Student: What is the starting design, and how does it sit on its target?

Tutor: It is an 88-residue helical minibinder against the molybdopterin synthase catalytic subunit from Ceratobasidiaceae. All structures and binding effects here are model predictions, and experiments might disagree.

Student: These are the sequences.

Target: MSETILSESIDLELSEALNGDSFSLSHSSLDINKIMDSVRDDGAGALAIFVGTTRDNFNGKKVTRLEYEAYSKLAIKSMAKIAADARKLEVPPHDFGPTSSTPTLTNAALLTRIAIHHRLGEVPVGEASIVIAVTSPHRRESFYVCEWILEQVKMKTPIWKREWYAEDEPSSEAVWKANFPSQKTR

Starting binder: SEEEEERKRLISKAYIIIKQIAELADEYDELEKNGKKSSKKEMKEIEEDIELYIKALEEILKKMGIKVNIKNIKPANVIKLVKEELEQ

A model of the two together, with the target as the first chain:
Amino acid sequence: MSETILSESIDLELSEALNGDSFSLSHSSLDINKIMDSVRDDGAGALAIFVGTTRDNFNGKKVTRLEYEAYSKLAIKSMAKIAADARKLEVPPHDFGPTSSTPTLTNAALLTRIAIHHRLGEVPVGEASIVIAVTSPHRRESFYVCEWILEQVKMKTPIWKREWYAEDEPSSEAVWKANFPSQKTR
Amino acid sequence: SEEEEERKRLISKAYIIIKQIAELADEYDELEKNGKKSSKKEMKEIEEDIELYIKALEEILKKMGIKVNIKNIKPANVIKLVKEELEQ
């Protein structure tokens, strides 16, 4: 009866032995330096990192903190799948926008290591809620894939956020939202 | 009320899971159309993930008191049945 896949938000880690990818959901502060170290490789000439932090504003309101909840077992598998899919991407050139004559770059199979780490629970203003780190031989793939992963995590992972506002009332029982770009459901 | 808020949470979670099932099913269909041998391992992994998401969906429906038999039916039909129950 209690053997469900839908446990409450729990700390989970996953490391991929073959490629060194790492994923986590944690109620502890994210250790950005440790995460960057986890993706370092002598064959990688670029490391791109994204750190999502809590802003102090949203739609003209002061935000004091975010709170995150996840179906951790599903979320960590989703992160691993996103990383696997990232290695199948074809990365477009980005030299000079429309004036570039550079041919299509190689696919993202050249990626070295990927780390996706998300904080759970309360994340105060200025603290990191997500860290994504990607290494590759050259900077174009690292930056492109790092941003792509962020969008996929926001679209596909069962992680929800709640915004807390500085206004006098607990923002009408702060609405739990899916981590989606759109509020409409299908 | 606490019960109303919990139901809203469960509905929101169910729709996210349904969306994931739909995307995985589309990915499976695309790989199947390619017919490549190298896709066979990936297709099996997708099937396993879909089964996991369907199990999670069953748990959500059970918590909401909704009785829907979604075992042994195609993912697209699972999505259709569950959406009908959630929307009444």

Tutor: The binder's first helix crosses the target's strand residues Glu69 and Trp160 and loop residues Tyr71 and Lys156. Its second lies against the target's helical Leu6, Leu74 and Lys77. Each mutant alters the binder and is compared with the working design, the best so far.

Student: What about isoleucine 17 to leucine with glutamate 27 to arginine, in the first helix? Ile17 rests on the target's Tyr71, and Glu27 pairs with its Lys81.

Tutor: Predicted binding is weaker. The binder shifts, and neither new residue holds a steady contact. Reversing the charge removes a salt bridge, which may explain part of the loss.

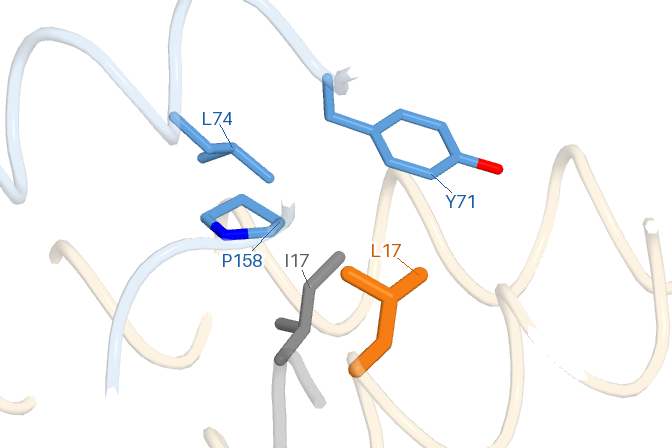
Isoleucine 17 to leucine near Tyr71, Leu74 and Pro158, with the old side chain gray, the new orange and target residues blue. Dashes in these pictures mark polar contacts in a single prediction; only those that persist from model to model count as bonds in the text.

Student: And leucine 52 to valine with alanine 56 to proline, in the second helix? Leu52 touches the target's Ile5, Leu74 and Lys77, and Ala56 its Leu6.

Tutor: The mutant has weaker predicted binding and no reliable placement. Valine has less reach, and proline may disrupt the helix.

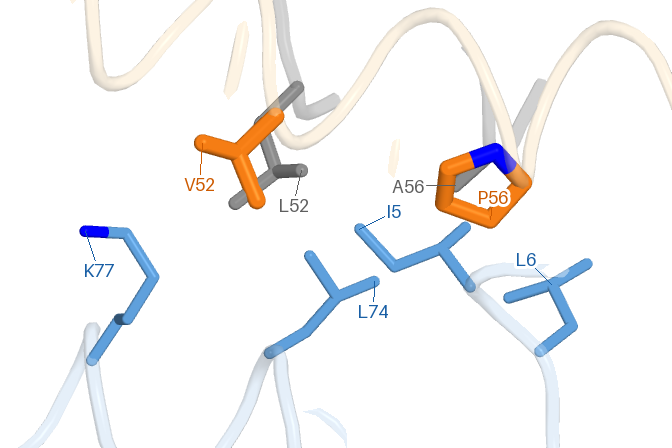
Leucine 52 to valine and alanine 56 to proline, laid onto the earlier pose beside the target's Ile5, Leu6, Leu74 and Lys77.

Student: How about arginine 9 to tyrosine with lysine 19 to glycine? Arg9 pairs with the target's Glu69 but sits near its like-charged Arg162, while Lys19 grazes its Met155.

Tutor: Predicted binding is stronger, so this becomes the working design. In a shifted pose, Tyr9 hydrogen-bonds to Glu69 and packs against it, Trp160 and Arg162, which gains a salt bridge with the binder's Glu6. Gly19 holds no contact. The ring plausibly suits this surface, though either change could contribute.

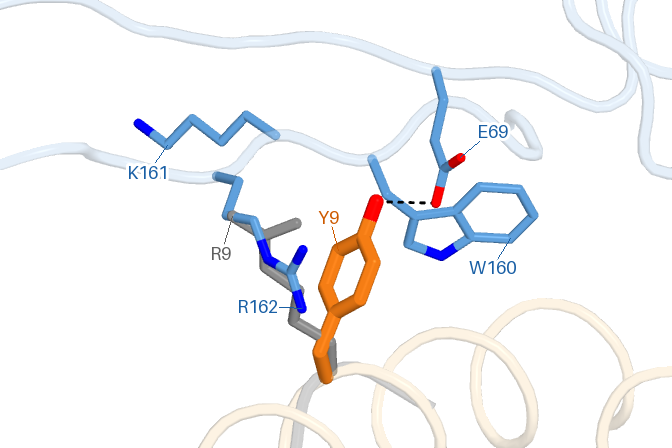
Arginine 9 to tyrosine beside the target's Glu69, Trp160 and Arg162, with the old binder laid onto the new pose.

Student: What of aspartate 49 to tyrosine with glutamate 87 to lysine? Asp49 pairs with the target's Lys77, while Glu87, in the third helix, has no steady partner.

Tutor: They weaken predicted binding. Tyr49 packs against the target's Leu74 and Lys77 and hydrogen-bonds to Ser78, while Lys87 stays unengaged. Those gains may not repay the lost salt bridge and the shift in pose.

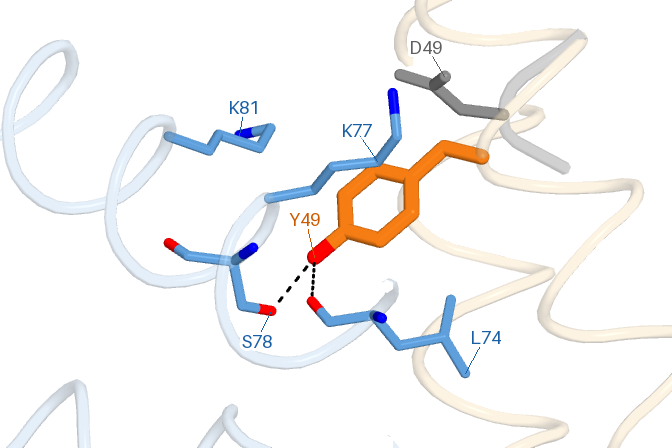
Aspartate 49 to tyrosine near the target's Leu74, Lys77, Ser78 and Lys81.

Student: Suppose we take glutamate 6 to tryptophan and glutamine 20 to tyrosine? Glu6 has that bridge to Arg162, and Gln20 leans on the target's Lys156.

Tutor: Predicted binding is far weaker, with no dependable pose. The lost charge or the bulky rings could be responsible.

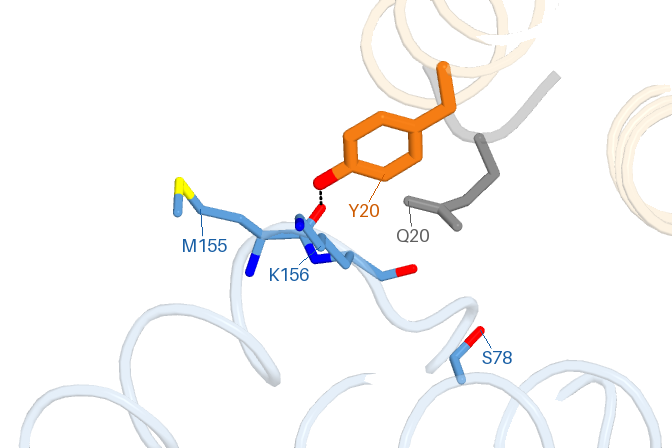
Glutamine 20 to tyrosine near the target's Ser78, Met155 and Lys156.

Student: And serine 12 to lysine with lysine 55 to leucine? Ser12 brushes the target's Trp160, and Lys55 lies on its Leu6.

Tutor: This pair gives stronger predicted binding and joins the working design. Both residues keep the same partners, so the contacts don't explain it. Leucine may simply be a better neighbor for hydrophobic Leu6.

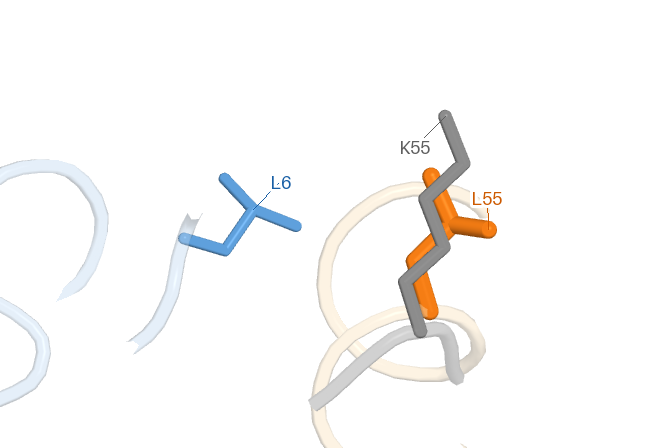
Lysine 55 to leucine beside the target's Leu6.

Student: What happens with lysine 13 to proline and glutamate 59 to tyrosine? Lys13 pairs with the target's Glu69 and packs on Trp160, while Glu59 hydrogen-bonds to its Ser7.

Tutor: Predicted binding becomes much weaker. The pose shifts, Pro13 keeps only Trp160, and Tyr59 meets the target's Tyr71. Losing Lys13's salt bridge probably hurts, and proline may distort the first helix.

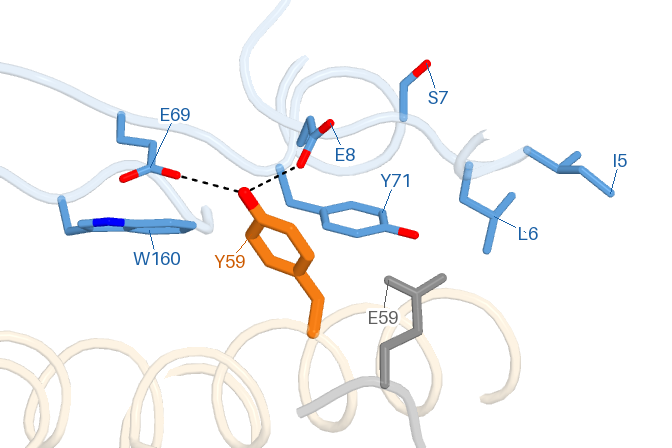
Glutamate 59 to tyrosine near the target's Ser7, Glu8, Glu69 and Tyr71.

Student: What about glutamate 6 to tyrosine with lysine 13 to isoleucine? The old residues pair with the target's Arg162 and Glu69, respectively.

Tutor: The result is far weaker predicted binding. Tyr6 finds no steady partner, Ile13 keeps only Trp160, and the shifted binder loses Tyr9's hold on Glu69. This suggests that hydrophobic packing cannot replace the two charge pairs.

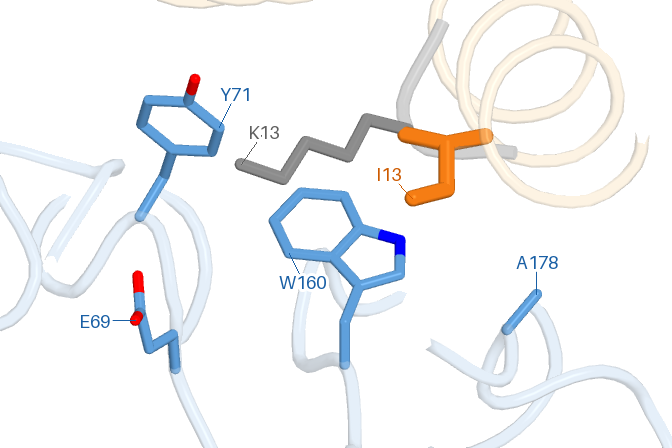
Lysine 13 to isoleucine near the target's Glu69, Tyr71 and Trp160.

Student: And glutamine 20 to methionine with glutamate 23 to serine? Both touch the target's Lys156, Glu23 through a salt bridge.

Tutor: Predicted binding is weaker here. Met20 spreads along the target's loop from Lys156 to Pro158, but Ser23 hardly reaches Lys156. The lost bridge may outweigh the added packing.

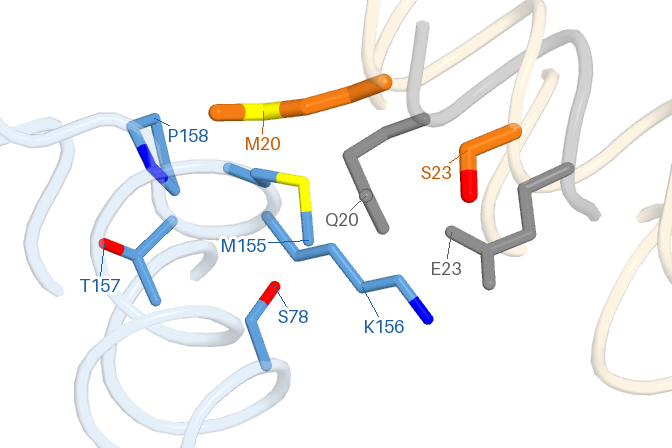
Glutamine 20 to methionine and glutamate 23 to serine beside the target's Lys156, Thr157 and Pro158.

Student: How do lysine 12 to alanine and isoleucine 16 to lysine fare? Lys12 skims the target's Trp160, and Ile16 packs against it.

Tutor: Predicted binding is about the same, so neither is kept. Ala12 still skims Trp160. Lys16 retains that packing and hydrogen-bonds to the target's backbone at Lys154, Thr157 and Ile159. Burying its charge may offset those bonds, or losing Lys12 may cost something.

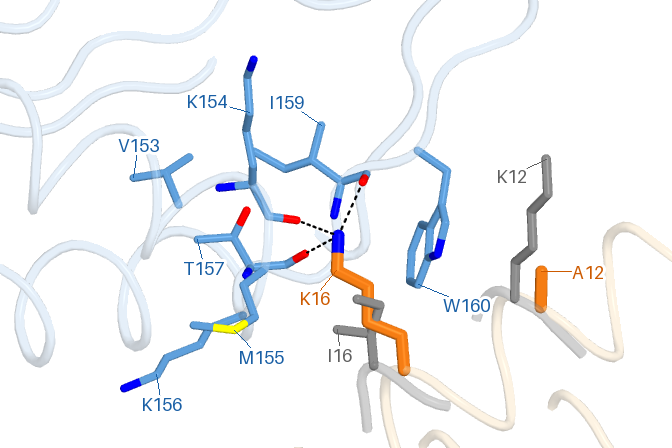
Isoleucine 16 to lysine and lysine 12 to alanine near the target's Lys154, Thr157, Ile159 and Trp160.

Student: What about leucine 52 to isoleucine with alanine 56 to valine? Leu52 now touches the target's Leu6 and Leu74, and Ala56 its Tyr71.

Tutor: Predicted binding weakens. The binder sits differently, with Ile52 on the target's Tyr71, Leu74 and Pro158, and Val56 on Pro158 and Trp160. Side chains that branch near the backbone may fit the earlier arrangement poorly.

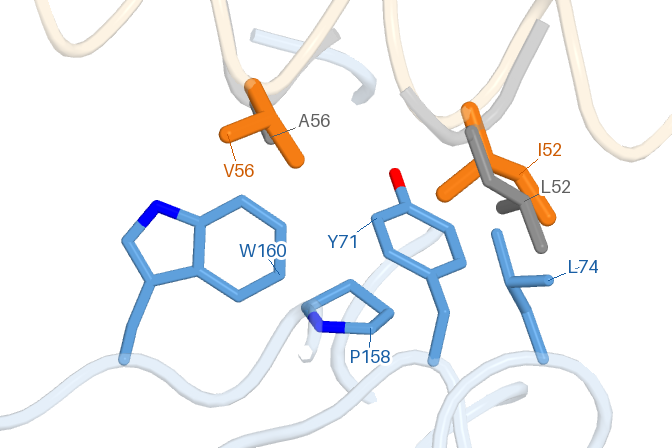
Leucine 52 to isoleucine and alanine 56 to valine near the target's Tyr71, Leu74, Pro158 and Trp160, with the old binder laid onto the new pose.

Student: And alanine 56 to leucine with glutamate 59 to tyrosine? The old residues contact the target's Tyr71 and Ser7, respectively.

Tutor: Predicted binding is much weaker. In a different pose, Leu56 meets the target's Pro158 and Tyr59 its Trp160. There may be too little room for larger side chains here.

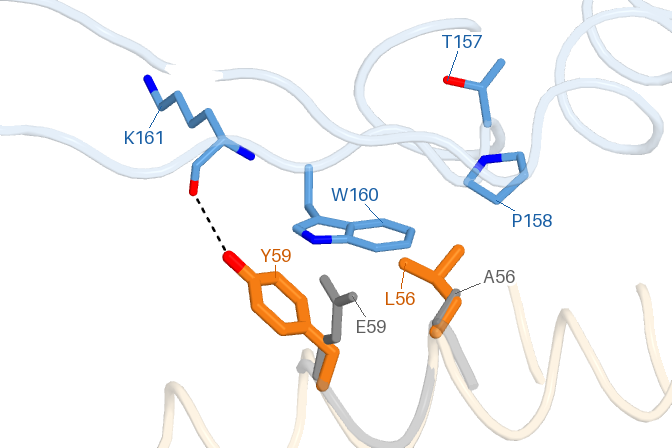
Alanine 56 to leucine and glutamate 59 to tyrosine near the target's Pro158 and Trp160, with the old binder laid onto the new pose.

Student: What of isoleucine 17 to valine with glutamate 23 to lysine? Ile17 touches the target's Tyr71 and Trp160, and Glu23 pairs with Lys156.

Tutor: These leave predicted binding far weaker. The pose shifts, Val17 only grazes Trp160, and Lys23 faces the like-charged Lys156. Repulsion and reduced packing probably both count.

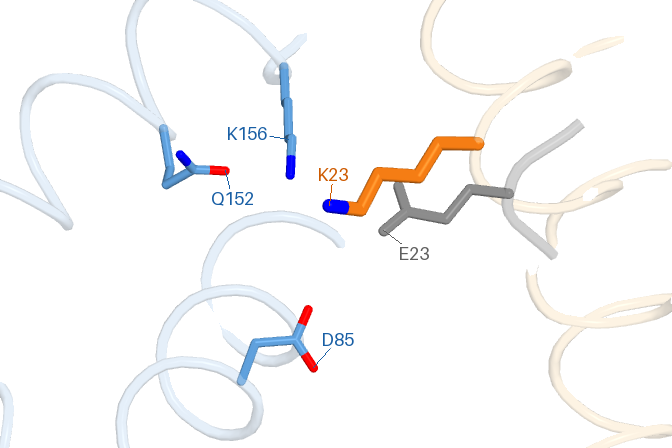
Glutamate 23 to lysine near the target's Asp85, Gln152 and Lys156.

Student: How about tyrosine 9 to lysine with glutamine 20 to asparagine? Tyr9 contacts the target's Glu69, Trp160 and Arg162, and Gln20 its Lys156.

Tutor: Predicted binding hardly changes, and the working design stays. Lys9 loses the ring's contacts and sits near positive Arg162, whose bridge to Glu6 disappears. Asn20 hydrogen-bonds to the backbone of Lys156, which might compensate.

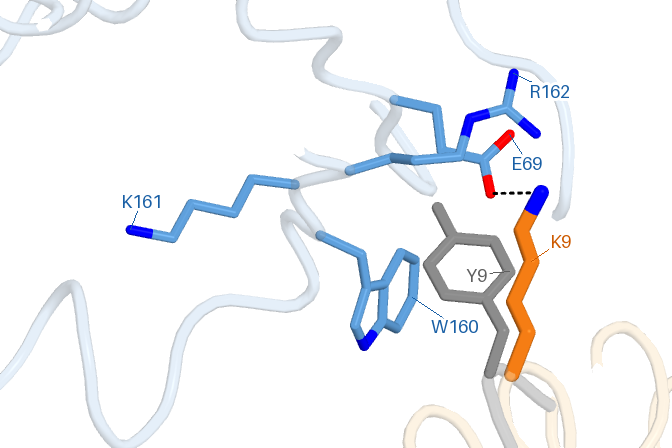
Tyrosine 9 to lysine near the target's Glu69, Trp160 and Arg162.

Student: And isoleucine 16 to lysine with leucine 24 to phenylalanine? Ile16 rests on the target's Trp160, and Leu24 just reaches its Lys81.

Tutor: Predicted binding is stronger, and both changes are kept. Lys16 again makes its backbone hydrogen bonds and packs on Trp160, while Phe24 has no steady contact. The binder's Lys63 also gains a bridge to the target's Glu8. Lysine's amine plausibly suits backbone carbonyls, but its earlier pairing brought no gain, so it cannot take sole credit.

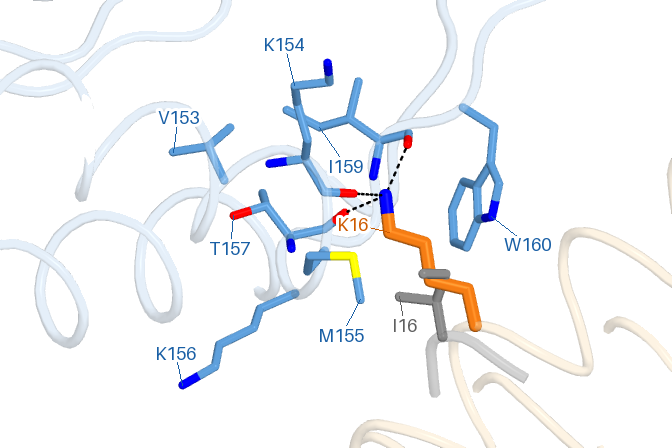
Isoleucine 16 to lysine beside the target's Lys154, Thr157, Ile159 and Trp160.

Student: Which design is best overall?

Tutor: That last mutant, carrying Tyr9, Lys12, Lys16, Gly19, Phe24 and Leu55. Its predicted binding is far stronger than at the start, and its interface is modelled confidently.

Final binder: SEEEEERKYLIKKAYKIIGQIAEFADEYDELEKNGKKSSKKEMKEIEEDIELYILALEEILKKMGIKVNIKNIKPANVIKLVKEELEQ

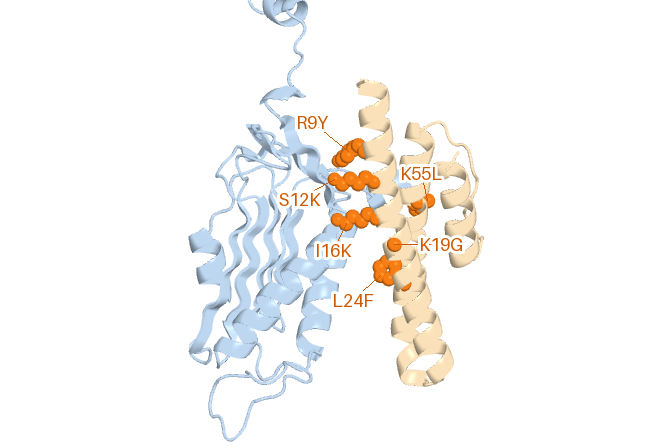
The final complex, with the target pale blue, the binder pale orange and side chains that differ from the start as orange spheres.

Student: So what does this target want?

Tutor: The predictions favor packing around its Trp160 from the binder's Tyr9, Lys13, Lys16 and Ile17, with Lys16 also reaching the target's backbone, although Tyr9 seems replaceable. They favor complementary charges: acidic binder residues at 6, 23, 27 and 49 facing Arg162, Lys156, Lys81 and Lys77, and lysines at 13 and 63 facing Glu69 and Glu8. On the second helix, they favor hydrophobic Leu52, Tyr53 and Leu55 over the target's Ile5, Leu6 and Leu74, with small Ala56 against Tyr71.

Since changes came in pairs, individual effects remain uncertain. Still, the predictions argue against helix prolines, larger side chains at 56 and 59, reversed charges at 23 and 27, and trading the salt bridges at 6, 13 and 49 for bulk.